Biochemist: This site on TsaE, a bacterial tRNA threonylcarbamoyladenosine biosynthesis protein, mixes aromatic and greasy side chains with charged ones. How does a binder cover the former without stranding the latter away from water?

The target is MPTLLKEKLLDSEQTVLFGKRLSQVCDVATCIYLHGTLGAGKTTLTRGFIQGLGHVGNVKSPTYTLVEPYELSKWQVYHFDLYRLSDPEELEFMGIRDYFGDTSHCLVEWPEKGVGFLPEPDIDLTIAYVGEQREITLQANTDVGLRVLEQL

The starting minibinder is ETILELINKGDEKKALELAVKKLKKVNLNLKKFYKKKKKLFEEVRKNPEYYKEYIIKRGPVPMQIIILLLYENGEYEAAYKFLKWYIEYIKKQ

Predicted complex (target, then binder):
């Protein structure tokens, strides 16, 4: 059973479509950490994921807060962007552990900013440039993550 | 209308009310912050301008919580000052 999946994405539309595919196989609450440089496609993938679960409208990285909640018909989805985090202790004051429940998906951009205060993700997802294209790498860390990769 | 647009128009009340509304949508533990940082918060209430740079160095979450705590304590002028400083902070990132 593979713990690692790699796939090439031609452009941003393919990145959105991958996010949608991913959302469709997350049958239980799933925590996904999003790695990659600025502009690599983390938010684009998140948009596909959230829209794939029925959201109508735009999806941007949260700017005013560190998290944007989406209340969808079946799921709560929390989109975190920790880029501006200065001290991981800040996560303690955010009640970060309360976001990872049985009815919520969490997509976390810049998870390295929260080292020591974030839980282990079900999936570490990395988006990297390969020329004008992107390569996406998914590493499953839990049984939930393994099930997701198996169904992709 | 965005918080920044309201600030630029000088509509302090609307800007602060919108900011507080947005901050209340997320899980900020004001009780835990106040319990751990009570002395700091009470000094900020007395002299917000003196503590501006100190709070900014602690990151966005303390800034957000300070805005909410000042608002909840009726310190609207100080809350608005921290809101403006917070907006400047996130623009620079």
């Amino acid at each position: 059973m593979p713990t690692l999946l790699k796939e090439k994405l031609l452009d941003s539309e393919q990145t959105v479509l991958f996010g949608k595919r991913l959302s469709q196989v997350c049958d239980v609450a799933t925590c996904i950490y999003l790695h990659g440089t600025l502009g690599a496609g983390k938010t684009t993938l998140t948009r596909g994921f959230i829209q794939g679960l029925g959201h109508v409208g735009n999806v941007k990285s949260p700017t005013y807060t560190l998290v944007e909640p989406y209340e969808l018909s079946k799921w709560q989805v929390y989109h975190f962007d920790l880029y501006r985090l200065s001290d991981p202790e800040e996560l303690e004051f955010m009640g970060i552990r309360d976001y990872f429940g049985d009815t919520s998906h969490c997509l976390v951009e810049w998870p390295e900013k929260g080292v020591g205060f974030l839980p282990e993700p079900d999936i570490d997802l990395t988006i990297a440039y390969v020329g004008e294209q992107r390569e996406i790498t998914l590493q499953a860390n839990t049984d939930v993550g393994l099930r997701v990769l198996e169904q992709l | 209308e965005t918080i920044l647009e309201l600030i630029n128009k000088g509509d302090e009340k609307k800007a602060l009310e919108l900011a507080v509304k947005k901050l209340k949508k997320v899980n900020l533990n004001l009780k835990k912050f106040y319990k751990k940082k009570k002395k700091l918060f009470e000094e900020v209430r007395k002299n917000p301008e003196y503590y501006k740079e100190y709070i900014i160095k602690r990151g966005p979450v303390p800034m957000q919580i300070i805005i909410l705590l000042l608002y909840e304590n009726g310190e609207y002028e100080a809350a608005y000052k921290f809101l403006k400083w917070y907006i400047e902070y996130i623009k620079k990132q």

Structural biologist: Every structure and every effect on binding we discuss is computed, not measured. At the start, binder helices 1, 2 and 6 surround the target's Y64, helices 3 and 5 meet its F93, and the start of helix 5 rests on its E90.

Biochemist: What happens with K22E+R58K in the binder?

Structural biologist: The model makes this mutant more likely to bind, so it becomes the working design. Position 22, in helix 2, lies against target Y64 before and after, while 58, in helix 4, still only grazes target S86 and E90. Binder N27 loses a hydrogen bond to the target's G95 backbone. These contacts don't explain the gain.

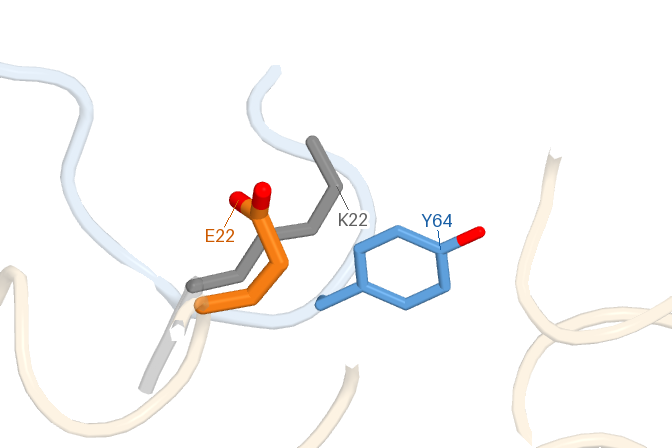
K22E beside target Y64, with the old side chain gray, the new one orange and target residues blue. In every panel, a dashed line is a polar contact in that particular model; the description keeps to bonds found in a majority of the models.

Biochemist: And adding L28A+Y86R?

Structural biologist: Binding becomes far less likely by the model, which finds no reliable placement. In the working design, loop residue L28 only brushes target F93 and M94, but Y86 in helix 6 packs against target Y64 and hydrogen-bonds to its backbone. Replacing that ring with a flexible, charged chain is the likelier cause, though it isn't isolated.

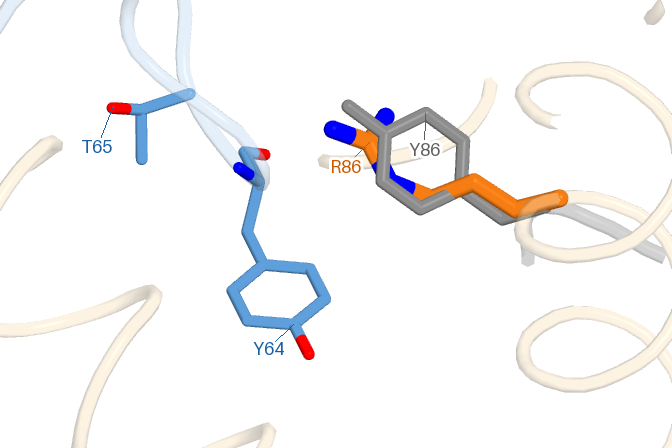
Y86R near target Y64 and T65, with the mutant overlaid on the earlier design's pose.

Biochemist: How does I3V+V26I+P60Y fare?

Structural biologist: It is predicted to be much less likely to bind. Shortening I3 in helix 1 removes its contact with target Y64. In the loop, I26 keeps target T65 and V67 and reaches P69. In helix 5, Y60 keeps target L66 and R84 and adds a backbone hydrogen bond to E90. The added contacts may not repay losing proline's rigidity or the cover over Y64.

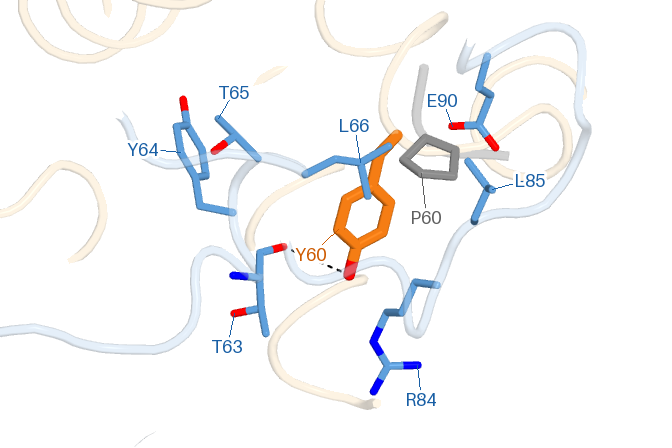
P60Y among target residues including L66, R84 and E90.

Biochemist: What about N27G+I55V?

Structural biologist: That one is less likely to bind, by the model. Loop residue N27 lies against target Y99 and hydrogen-bonds to it through its own backbone; glycine keeps only a glancing contact and may loosen the loop. Position 55, in helix 4, has no lasting target contact either way, though it could affect the fold.

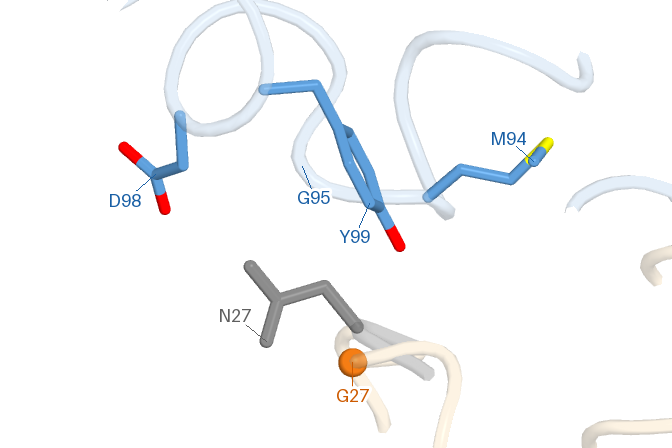
N27G near target M94, G95, D98 and Y99.

Biochemist: Suppose we take L28F+Y89W+Q93N.

Structural biologist: The predicted likelihood of binding rises, and all three mutations are carried forward. Binder F28 now packs against target M94, and W89 in helix 6 against target R84, where their predecessors made only light contact. The shorter N93, at the binder's tip, draws back from R84. Binder K25 also forms a salt bridge with target E68, although binder E22 leaves Y64 and sits near that same negative charge. Broad rings suit methionine and arginine, which may help, but no one mutation can take the credit.

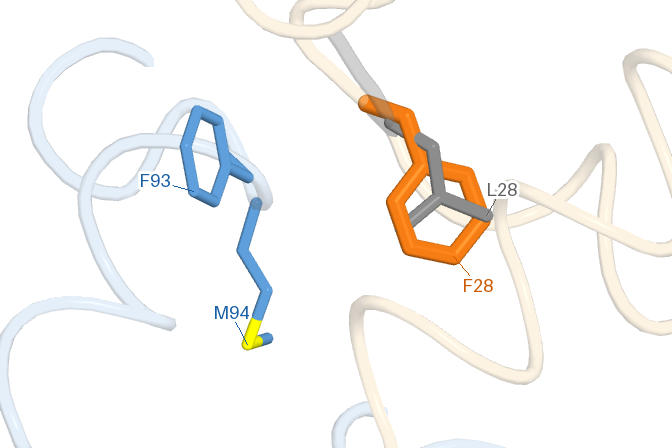
L28F beside target F93 and M94.

Biochemist: Where does V26F+N93D take us?

Structural biologist: To a mutant far less likely to bind, according to the model. Binder D93 gains a salt bridge with target R84, but F26 keeps only V67 of valine's two target partners. The binder's K25 loses its bridge to E68, and its I3 leaves Y64. The bulky ring may be displacing this edge of the interface.

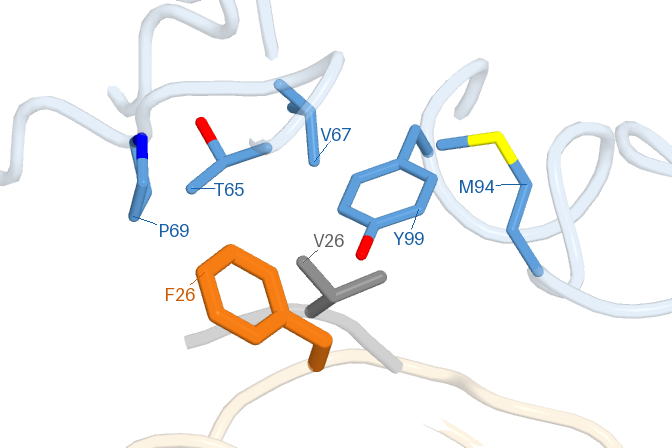
V26F near target T65, V67 and P69.

Biochemist: What does K32L+K37Y do?

Structural biologist: It is more likely to bind, by the model, and becomes the working design. Both positions are in helix 3. K32 had a salt bridge with target E92; leucine instead packs against both E92 and F93. Y37 also reaches target F93, where lysine had no stable contact. Binder F28 slips off M94. Enclosing the phenyl ring plausibly outweighs a salt bridge that competes with water.

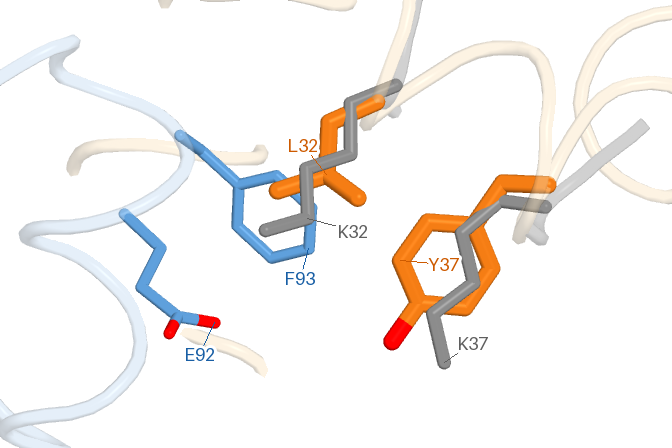
K32L and K37Y beside target E92 and F93.

Biochemist: Is E22D+I90V tolerated?

Structural biologist: The model rates it less likely to bind. D22 no longer sits close to the like charge of target E68, and just skims T65. In helix 6, valine at 90 gives up isoleucine's packing on target T63 and Y64 and meets R84 instead. Less cover for Y64 could be the cost, as could aspartate's weaker preference for helices.

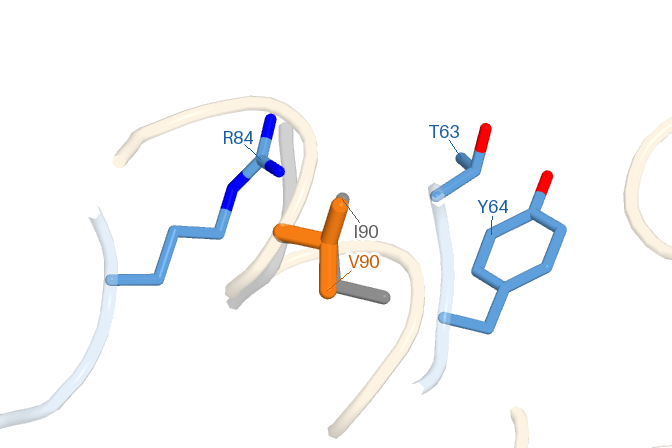
I90V near target T63, Y64 and R84.

Biochemist: And I3L+V26Y+K36R?

Structural biologist: Its computed chance of binding drops sharply. R36 in helix 3 gains salt bridges with target E89 and E92 and lies against F93, and Y26 extends to target P69. But L3 loses target Y64, and binder K25 loses E68 and P69. Both ring substitutions at 26 thus coincide with K25 letting go, which suggests crowding.

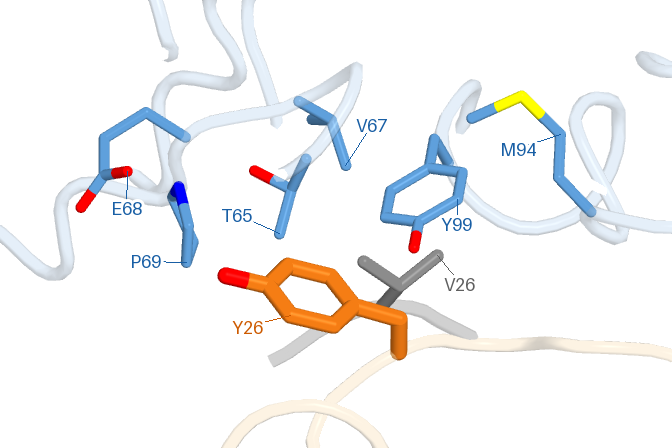
V26Y near target T65, V67, E68 and P69.

Biochemist: What comes of L4W+F33Y+V61F?

Structural biologist: A mutant much less likely to bind, by the model, with no trustworthy arrangement of the complex. Beforehand, L4 in helix 1 hardly reaches target Y64, F33 in helix 3 rests on target F93, and V61 in helix 5 nestles among target E90, F93 and M94. Phenylalanine may overfill valine's space, though the other enlargements could also disturb packing.

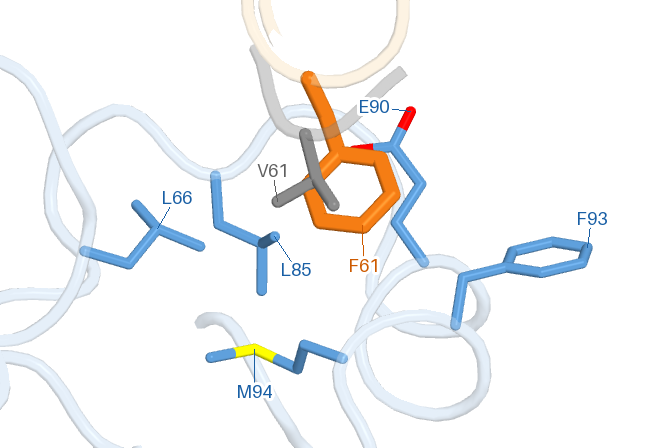
V61F among target residues including E90, F93 and M94.

Biochemist: How about P60W+I87N?

Structural biologist: The prediction makes binding far less likely. W60 spreads across target T65, L66, L82, R84 and L85, yet binder V61 loses target F93. In helix 6, N87 trades isoleucine's packing on target Y64 for a hydrogen bond. The large ring may shift the binder, and an amide makes a poor nonpolar wall for tyrosine.

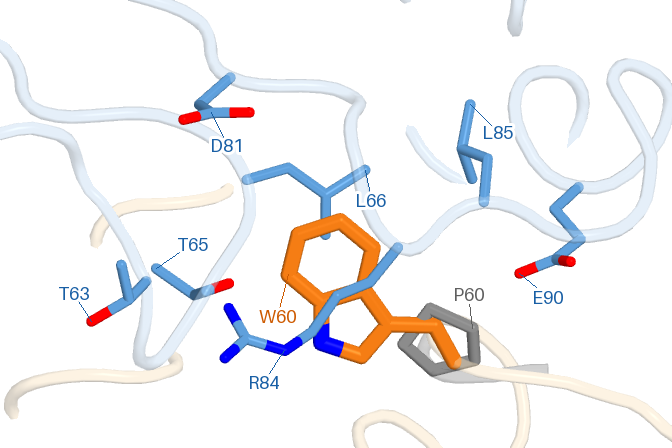
P60W near target T65, L66, R84, L85 and E90.

Biochemist: What is the effect of Y37W+V61N?

Structural biologist: By the model, this mutant is much less likely to bind. Position 37 meets target F93 with either ring. N61 keeps the backbone hydrogen bond to target E90 and adds one to that residue's backbone, but loses F93. I suspect a polar amide is ill suited to this greasy spot, though the tryptophan may contribute.

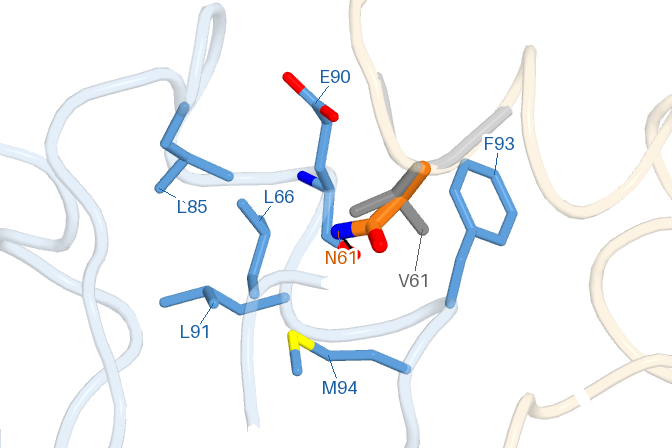
N61 replacing V61 near target E90, F93 and M94.

Biochemist: And F28Y+G59M?

Structural biologist: It comes out less likely to bind in the prediction. Y28, like phenylalanine, only grazes the target around F93 and M94. M59, in the loop before helix 5, gains packing against target D87 and E90. Those acids are poor partners for methionine, and the turn may prefer glycine, but the contacts don't settle it.

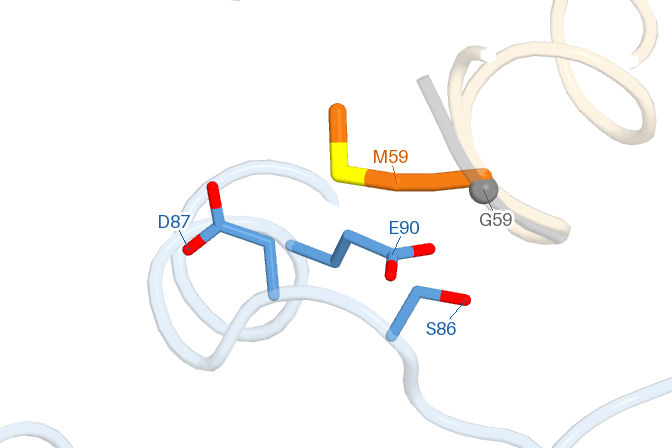
G59M beside target S86, D87 and E90.

Biochemist: What does the model say about N29Y+L32M+I90E?

Structural biologist: That it is far less likely to bind, with no dependable binding position. In the working design, loop residue N29 lies against target F93 and shares a backbone-to-backbone hydrogen bond with it, L32 covers target E92 and F93, and binder I90 covers target T63 and Y64. Both aromatic patches are altered at once, so bulk at 29 and charge at 90 are both suspects.

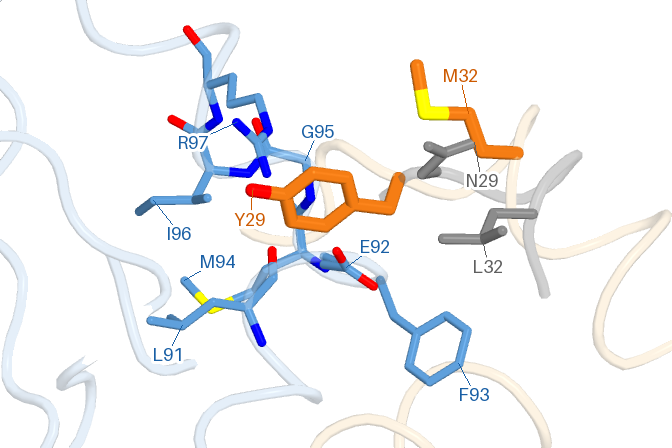
N29Y and L32M near target E92, F93 and M94.

Biochemist: Take K25Y+I65Y.

Structural biologist: Modelled binding becomes much less likely, and the complex is too uncertain to read new contacts from. Tyrosine cannot reproduce the salt bridge from K25, in helix 2, to target E68. It may also be too large to replace I65, in helix 5, against target F93.

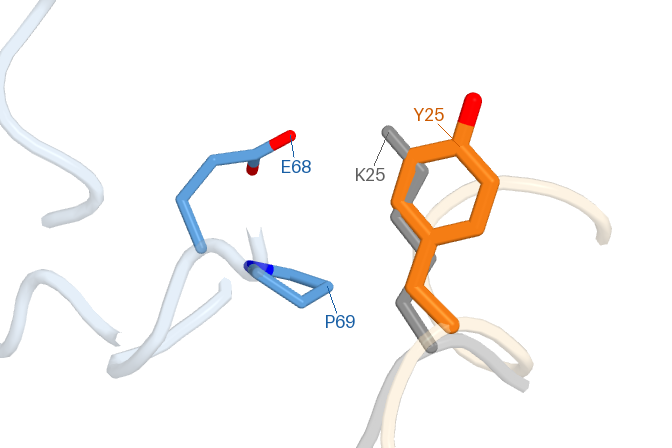
K25Y beside target E68 and P69.

Biochemist: What happens with G59R+P60A?

Structural biologist: The model finds it far less likely to bind. R59 hydrogen-bonds to the target's R84 backbone and lies against its S86. However, A60 loses proline's contact with target E90, and binder V61 loses both its packing and its backbone hydrogen bond there. The glycine-proline pair probably shapes the entry to helix 5 so that it faces this glutamate.

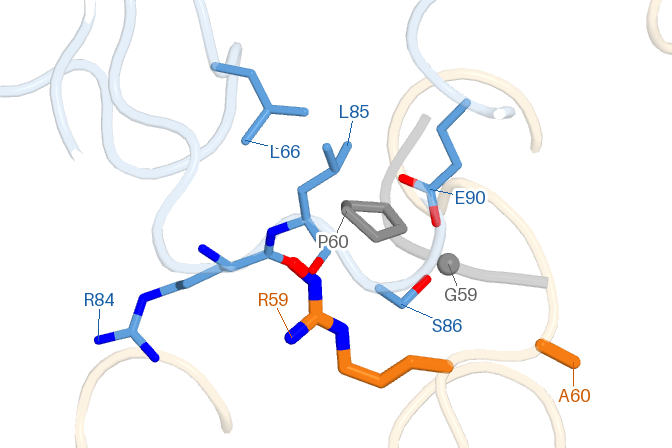
G59R and P60A near target R84, S86 and E90.

Biochemist: Which design is best overall?

Structural biologist: The one carrying K22E+L28F+K32L+K37Y+R58K+Y89W+Q93N. By the model it is far more likely to bind than the starting design, and its interface is predicted with confidence.

Its sequence is ETILELINKGDEKKALELAVKELKKVNFNLKLFYKKYKKLFEEVRKNPEYYKEYIIKKGPVPMQIIILLLYENGEYEAAYKFLKWYIEWIKKN

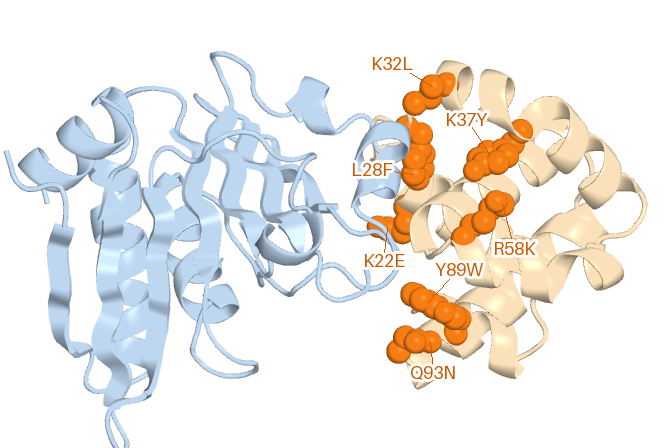
The whole final complex, with the target pale blue, the binder pale orange and side chains that differ from the start as orange spheres.

Biochemist: So what does this target want from a binder?

Structural biologist: The predictions favor nonpolar cover for its two aromatic rings. Target F93 is surrounded by binder L32, F33, Y37, V61 and I65, and target Y64 by binder I3, Y86, I87 and I90. They also favor a compact G59, P60, V61 stretch at target E90, and a small V26 against target T65 and V67. Binder N27 and N29 supply backbone hydrogen bonds, while at the edges binder K25 pairs with target E68 and W89 lies on target R84.

They disfavor rings at binder positions 26, 60, 61 and 65, polar replacements at 61, 87 and 90, and giving up packing on target Y64 or F93 for a hydrogen bond or salt bridge. Since mutations always came in groups, these preferences are inferences, firmest where several mutants agree.